Engineer: The target is a DUF2288 domain-containing protein from Pseudomonadota, possibly just one domain of it, and the binder is a nanobody.

Target sequence: MSVDTAGLKGKESMEEEKAKILGETAQIPWKDLQPWFAKGAVVNVSPELNLVDVAYALSIDDKERFERWTDENTVGAVTDAQALEWFDSNASLWAVVVRPWILVQVPAVE

Starting nanobody: QVQLVESGGGLVQVGGSLRLSCVVSGSISGIGAIGWYRQAPGKRREMVADIIGGSLTNYAGSVKGRFTISRDNAKKTSYLQMNNVKPEDTGVYYCRLDDDDDYWGQGTQVTVSS

A model of the two together, with the target as the first chain:
Amino acid sequence: MSVDTAGLKGKESMEEEKAKILGETAQIPWKDLQPWFAKGAVVNVSPELNLVDVAYALSIDDKERFERWTDENTVGAVTDAQALEWFDSNASLWAVVVRPWILVQVPAVE
Amino acid sequence: QVQLVESGGGLVQVGGSLRLSCVVSGSISGIGAIGWYRQAPGKRREMVADIIGGSLTNYAGSVKGRFTISRDNAKKTSYLQMNNVKPEDTGVYYCRLDDDDDYWGQGTQVTVSS
């Protein structure tokens, strides 16, 4: 009986990459992202999802997971209405760069 | 009318450290990303690191853990701290300001020798 070391290696590499993504995740004022919003580079991630998991999936080009999230409207481009609301409220968002995209997520309300 | 001036380049031994600076002068119209790019002879210019606002950083995989980008918005200056340098880090390092317009500095040479 042997352990599947390929599966264990894959999980360790995934966890290492997620730790990297977490370390690059920061809160940033929405106003600082306006130029990238204007270029269509900002992607909103629903609070229902784990931002690091979504960023990881994007980083490995997991098209099936992204198609599902897009179909569910849990991941998508920031709308003009969202952008205006965030601008007017001086929102700060969680953000992480996964080139060429910036993924953002509204922090949990307490 | 925006100018970017890099400094701090030079000769450094493998495993050593250098700190590059980029000073932005002139009027800028918004909050932009400041980035560092490099170009080795015969290769395309590649991203090394960038910083959006004061906190949102991104690094090329080849420099992560060794290089650190920062910015001092009051001084209009970005820094690239290069630690544990390797021969493949040799090249001309350019500062870029991605604002309403795209601005580049003249470059500063970094040469890693053993």

What does the site look like?

Analyst: It combines helices, strands and a loop, with hydrophobic side chains alongside charged ones. All the structures and outcomes here come from computation, and none has been measured. Numbering is sequential along each chain, with no antibody scheme.

At the start, the binder's CDR2 lies against the target's Ile28, Trp36, Ala95 and Val97, while CDR1 touches Asp32 and Trp36. Binder Asp50 forms a salt bridge with target Arg99, and binder Asp98 forms another with target Lys39.

Engineer: What does Leu56→Tyr do in CDR2?

Analyst: It brings a large predicted loss. Leu56 rests on the target's Ile28, Ala95 and Val97, a hydrophobic strand surface. With tyrosine, the complex has no reliable pose, so I can only infer that the ring or its hydroxyl fits poorly.

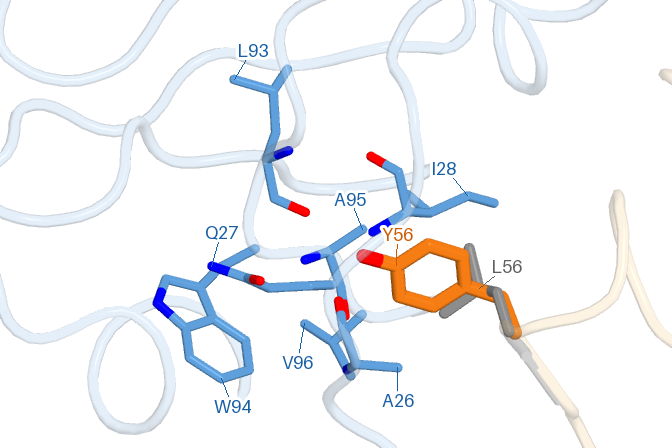
Leu56→Tyr, overlaid on the parent's pose near target Ile28, Ala95 and Val96, with the old side chain gray, the new one orange and target residues blue. The close-ups each come from a single predicted structure, whose polar contacts are dashed; only those that persist from model to model count as bonds in the text.

Engineer: And Leu56→Phe, the ring without the hydroxyl?

Analyst: That also scores far below the parent sequence, with no dependable pose. The hydroxyl alone therefore cannot explain tyrosine's result. A rigid ring may be the wrong shape for the space leucine fills.

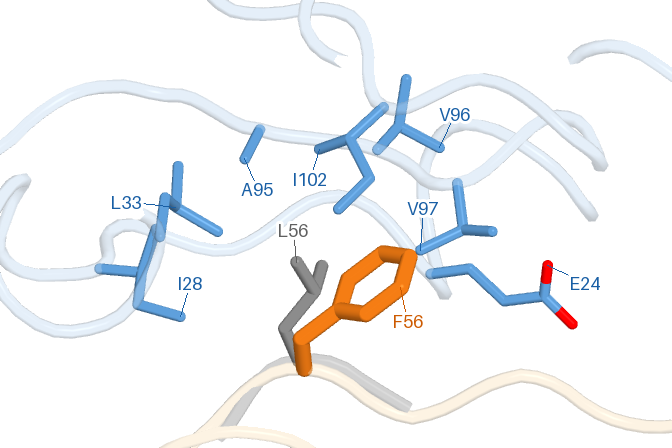
Leu56→Phe, overlaid on the parent's pose near target Ile28, Ala95 and Val97.

Engineer: What about Ile52→Leu together with Leu56→His?

Analyst: The pair comes out far behind in the prediction. Binder Ile52 normally sits against target Ile28 and Trp36, so both mutations alter hydrophobic contacts. The pose is uncertain, and this variant cannot separate their effects.

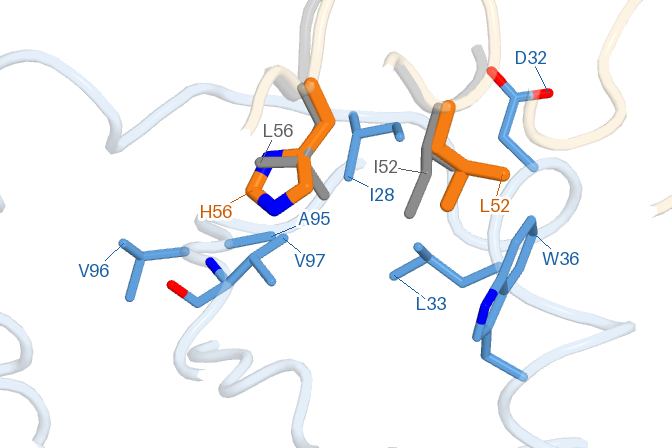
Ile52→Leu and Leu56→His, overlaid on the parent's pose near target Ile28, Trp36 and Val97.

Engineer: Then how does Ile52→Leu fare alone?

Analyst: Predicted affinity decreases, though less than for the pair, suggesting histidine adds its own cost. Again the pose is unreliable. Leucine branches farther from the backbone than isoleucine, which may spoil the fit against target Ile28 and Trp36.

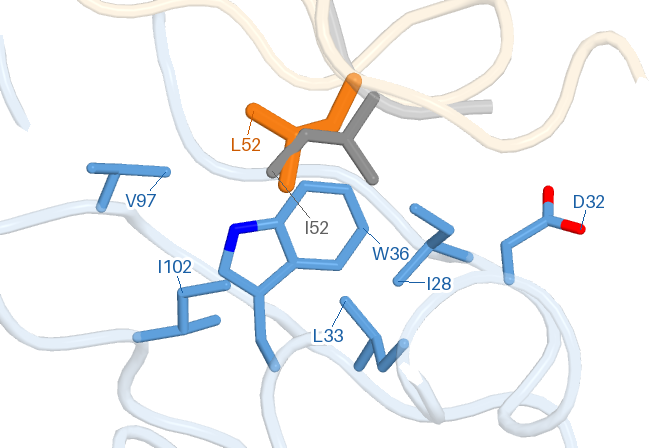
Ile52→Leu beside target Ile28 and Trp36.

Engineer: What happens with Asn58→Phe, also in CDR2?

Analyst: It scores below the parent sequence. Asn58 lies against target Val97 and hydrogen bonds to target Arg99. The variant has no trustworthy pose, but phenylalanine's side chain cannot make that bond, which is a plausible cost.

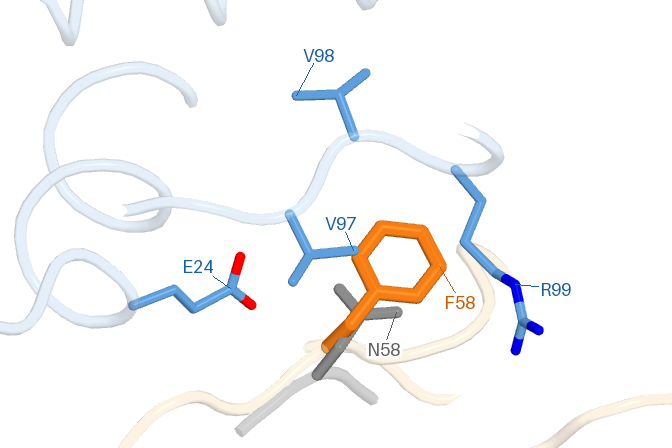
Asn58→Phe near target Glu24, Val97 and Arg99.

Engineer: And Asn58→Ile combined with Gly32→Ile in CDR1?

Analyst: That is a predicted loss, with the binder's placement unresolved. Isoleucine removes the polar group at 58 and adds bulk at 32, where glycine only grazes target Trp36. Either could be responsible.

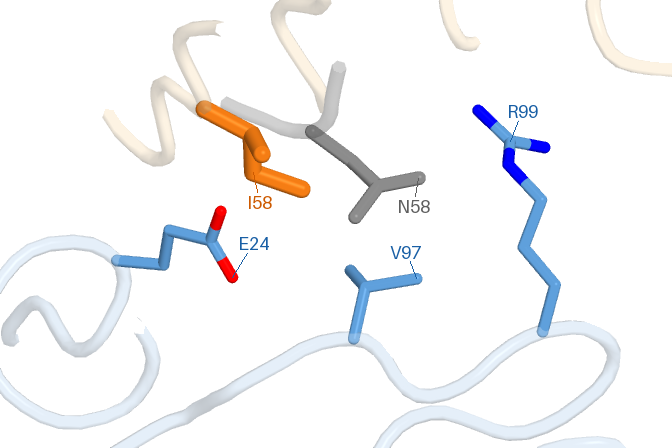
Asn58→Ile near target Glu24, Val97 and Arg99.

Engineer: How about Ser55→Met in CDR2?

Analyst: Predicted affinity decreases sharply. Ser55 hydrogen bonds to the backbone of target Gln27, and methionine is longer and has no hydroxyl. Losing that bond is a likely reason, though there is no reliable pose to check.

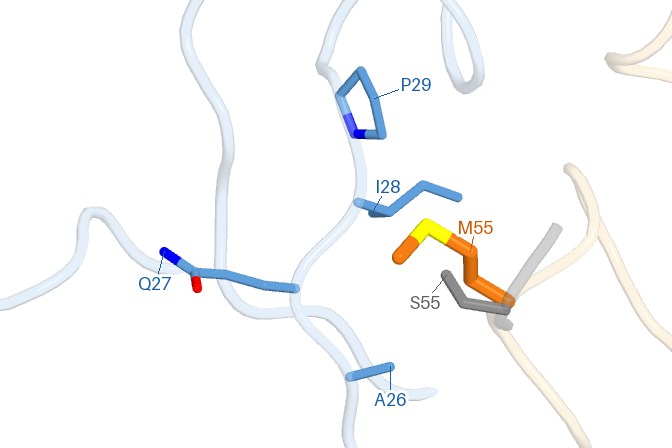
Ser55→Met beside target Ala26, Gln27 and Ile28.

Engineer: In CDR3, what does Asp100→Tyr do?

Analyst: It gives a large predicted gain and becomes the parent sequence. Aspartate has no stable target contact, whereas tyrosine settles against target Pro35. Aromatic rings stack well on proline, which probably helps here.

Elsewhere, binder Asn58 gains a hydrogen bond to target Glu24, and the backbone of binder Asp99 gains one to target Lys39. Binder Ile31 loses its contact with target Asp32.

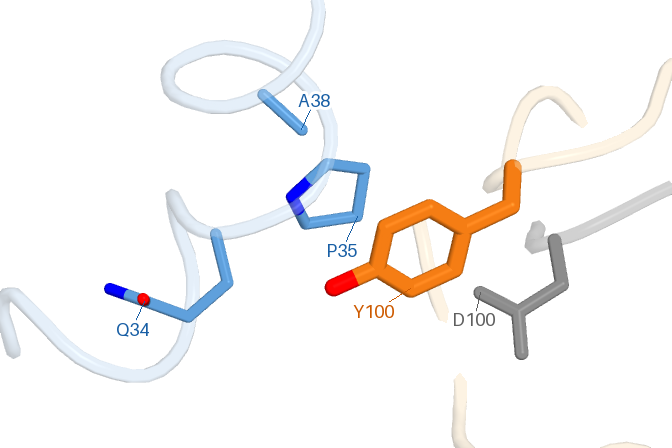
Asp100→Tyr near target Gln34, Pro35 and Ala38.

Engineer: With Tyr100 in place, what about Asn58→Leu?

Analyst: It comes out far behind in the prediction. Leucine keeps the contact with target Val97 and lies against Arg99, but the hydrogen bond to Glu24 disappears. Framework Met47 also loses touch with target Arg99. All the replacements so far at 58 are nonpolar, which suggests this position needs to hydrogen bond.

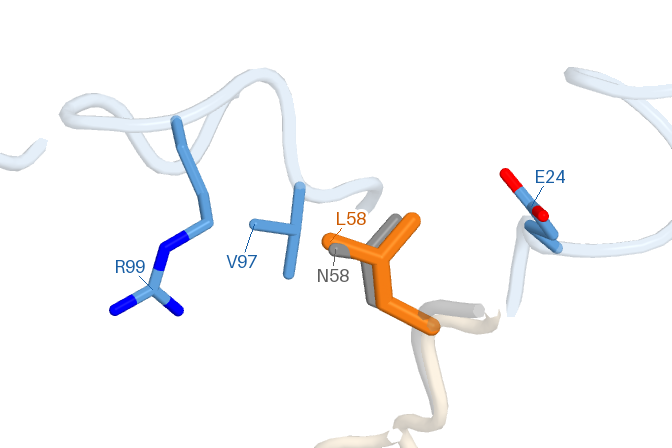
Asn58→Leu among target Glu24, Val97 and Arg99.

Engineer: What does the smaller side chain of Leu56→Val do?

Analyst: The variant scores far below the parent sequence. Valine still touches target Ile28 and Ala95 but no longer reaches Val97. Binder Ser55 and Asn58 lose their hydrogen bonds to target Gln27 and Glu24, while binder Ile31 and Asp98 pick up contacts with target Asp32 and Trp36. With rings also disfavored, leucine's particular length and shape seem to matter.

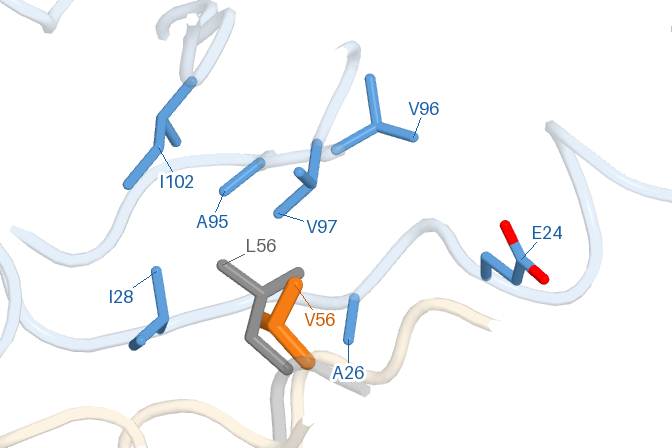
Leu56→Val near target Ile28, Ala95 and Val97.

Engineer: And Ala33→Tyr in CDR1?

Analyst: Predicted affinity decreases. Like alanine, tyrosine contacts target Trp36, and it adds a hydrogen bond to target Arg99. However, binder Met47 loses its contact with that arginine. The ring may disturb the packing there by more than the new bond repays.

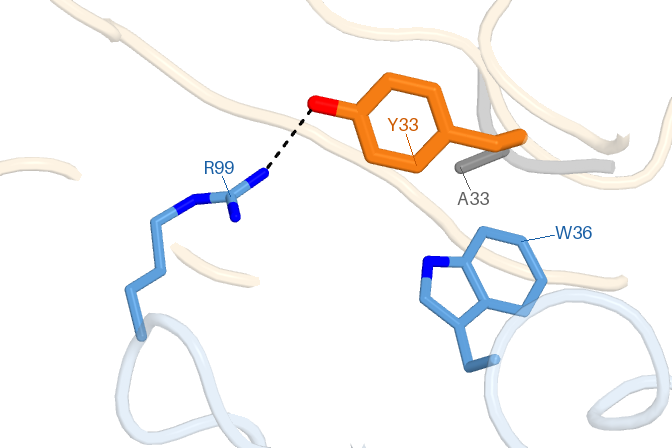
Ala33→Tyr beside target Trp36 and Arg99.

Engineer: What comes of Tyr100→Arg?

Analyst: A large predicted loss. Arginine finds no lasting partner in place of tyrosine's contact with target Pro35. The hydrogen bonds from binder Asn58 to target Glu24 and from binder Asp99 to target Lys39 vanish, as does binder Ile52's contact with target Ile28. The ring may help steady the wider interface.

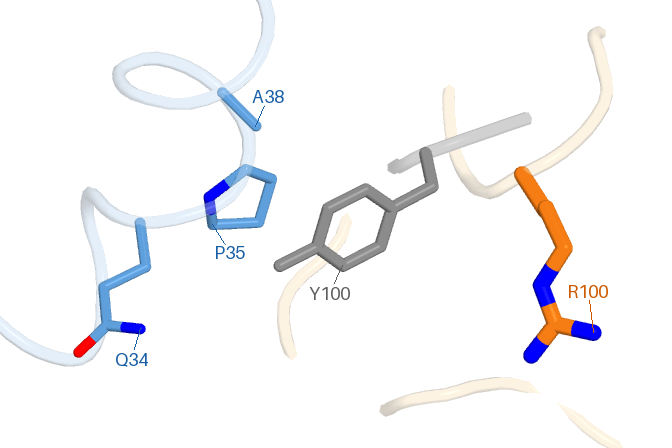
Tyr100→Arg near target Gln34, Pro35 and Ala38.

Engineer: What about its neighbor, Asp99→Asn?

Analyst: This variant comes out ahead in the prediction and is the new parent sequence. The hydrogen bond to target Lys39 uses the binder's backbone, so it survives, and binder Ile31 regains target Asp32. Removing a charge from an acidic CDR3 may help, but the contacts offer little explanation.

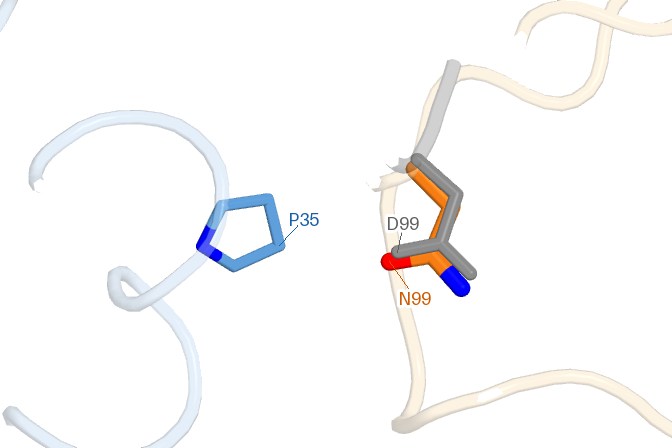
Asp99→Asn near target Pro35.

Engineer: How do Gly54→Asp and Tyr59→Ser fare together in CDR2?

Analyst: Predicted affinity increases, and both mutations pass into the parent sequence. Gly54 only brushes target Asp32, and aspartate makes no persistent contact. Tyr59 has a backbone hydrogen bond to target Glu24. Serine keeps it, adds another to target Lys20, and bonds to Glu24 through its side chain. The small residue may let the backbone approach the helix, but neither mutation appears alone, so the credit belongs to the pair.

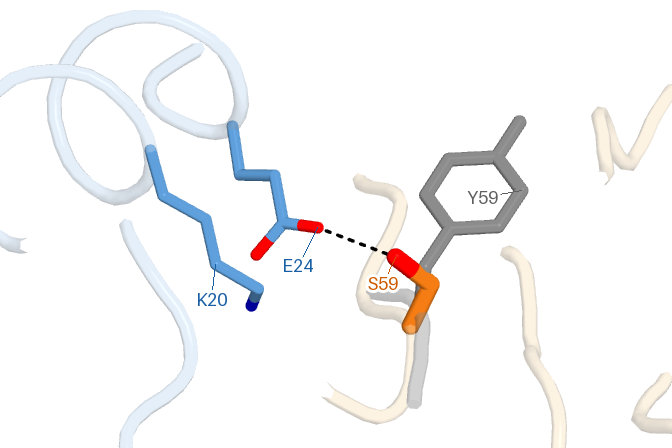
Tyr59→Ser beside target Lys20 and Glu24.

Engineer: And Ser55→His with Tyr100→Val?

Analyst: Together they score far below the parent sequence. Histidine gives up the bond to target Gln27 and merely skims Ala26. Valine makes no stable contact where tyrosine now covers target Gln34 and Pro35. Binder Asn58 and Ser59 lose their bonds to target Glu24 and Lys20 respectively, although framework Lys64 gains a salt bridge to Glu24. I cannot divide the cost between the two mutations.

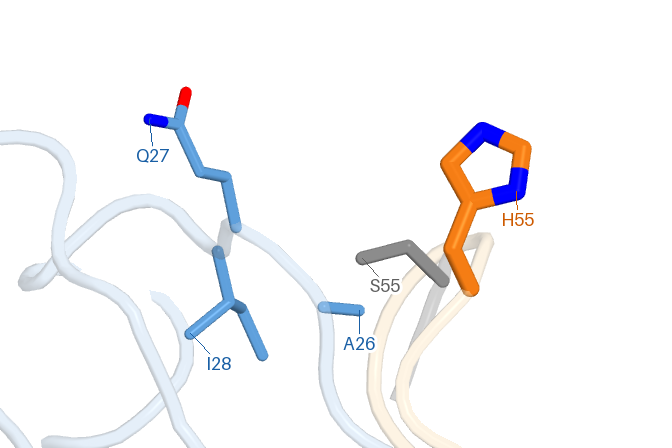
Ser55→His near target Ala26, Gln27 and Ile28.

Engineer: What does Asp98→Asn do in CDR3?

Analyst: It produces a large predicted loss. Asp98 forms the salt bridge with target Lys39, and asparagine has a similar shape without the charge. The variant's pose is uncertain, but the charge appears to matter here, unlike at binder position 99.

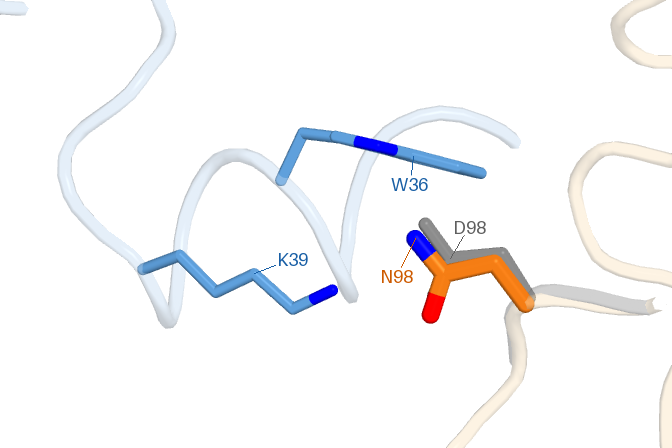
Asp98→Asn, overlaid on the parent's pose near target Trp36 and Lys39.

Engineer: How about Gly53→Leu in CDR2?

Analyst: Predicted affinity decreases steeply, and no reliable pose emerges. Gly53 has only a glancing contact with target Asp32, which does not explain the result. There may be no room for a side chain, or the loop may need glycine's backbone freedom.

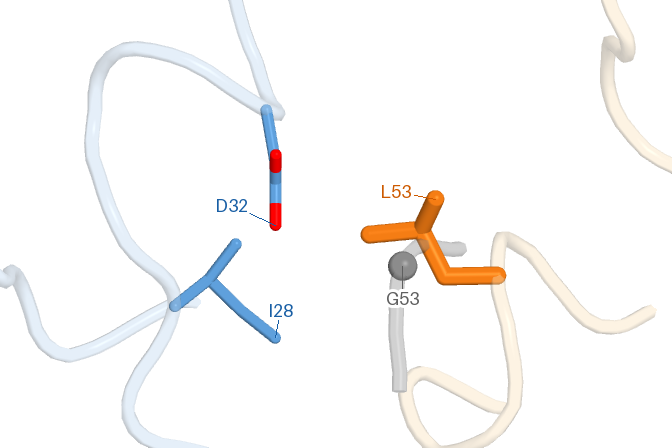
Gly53→Leu near target Ile28 and Asp32.

Engineer: And Tyr100→Lys?

Analyst: It comes out far behind in the prediction. Lysine does not hold tyrosine's contacts with target Gln34 and Pro35, and binder Asn58 loses its bond to target Glu24. As with arginine, a flexible charged chain seems a poor substitute for a flat ring.

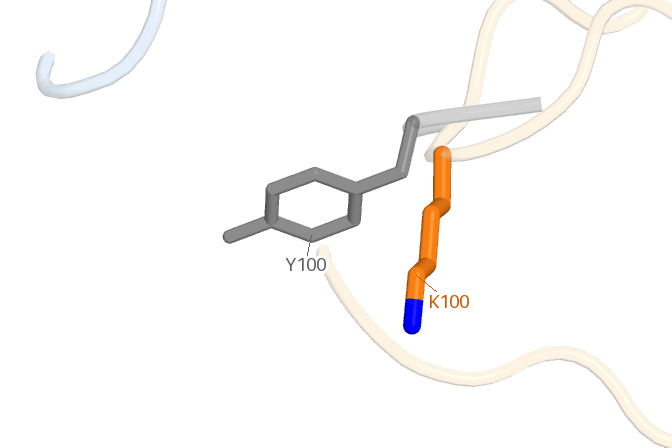
Tyr100→Lys, with the parent overlaid on the variant's pose and no target residue near enough to draw.

Engineer: Which design is best overall?

Analyst: The one carrying Gly54→Asp, Tyr59→Ser, Asp99→Asn and Asp100→Tyr. Its predicted affinity is far above the starting design's, and its interface is modelled with confidence.

Final nanobody: QVQLVESGGGLVQVGGSLRLSCVVSGSISGIGAIGWYRQAPGKRREMVADIIGDSLTNSAGSVKGRFTISRDNAKKTSYLQMNNVKPEDTGVYYCRLDNYDDYWGQGTQVTVSS

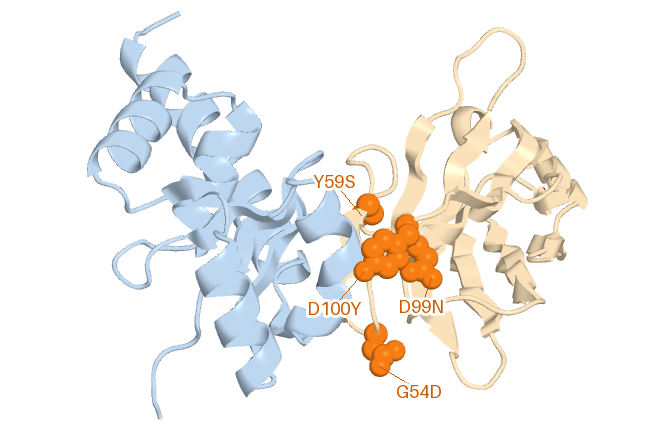
The whole final complex, with the target pale blue, the binder pale orange and the side chains that differ from the start as orange spheres.

Engineer: So what does this target want from a binder?

Analyst: The predictions favor closely fitted aliphatic side chains at the center: binder Ile52 against target Ile28 and Trp36, and binder Leu56 against Ile28 and the strand from Ala95 to Val97. Nearby, they favor keeping the binder's Ala33 and Gly53 small.

Around that center, they favor compact polar residues: Ser55 for the backbone of target Gln27, Asn58 for target Glu24 and Arg99, and Ser59, supported only together with Asp54, for target Lys20 and Glu24. Binder Asp50 keeps its salt bridge to target Arg99, though no variant tests it. In CDR3, they favor a negative charge at 98 facing target Lys39, neutral asparagine at 99, and tyrosine at 100 against target Gln34 and Pro35.

By the same predictions, the things to avoid in the binder are rings or a shorter chain at 56, leucine at 52, bulk at 33, 53 or 55, nonpolar residues at 58, loss of the charge at 98, and charged side chains at 100.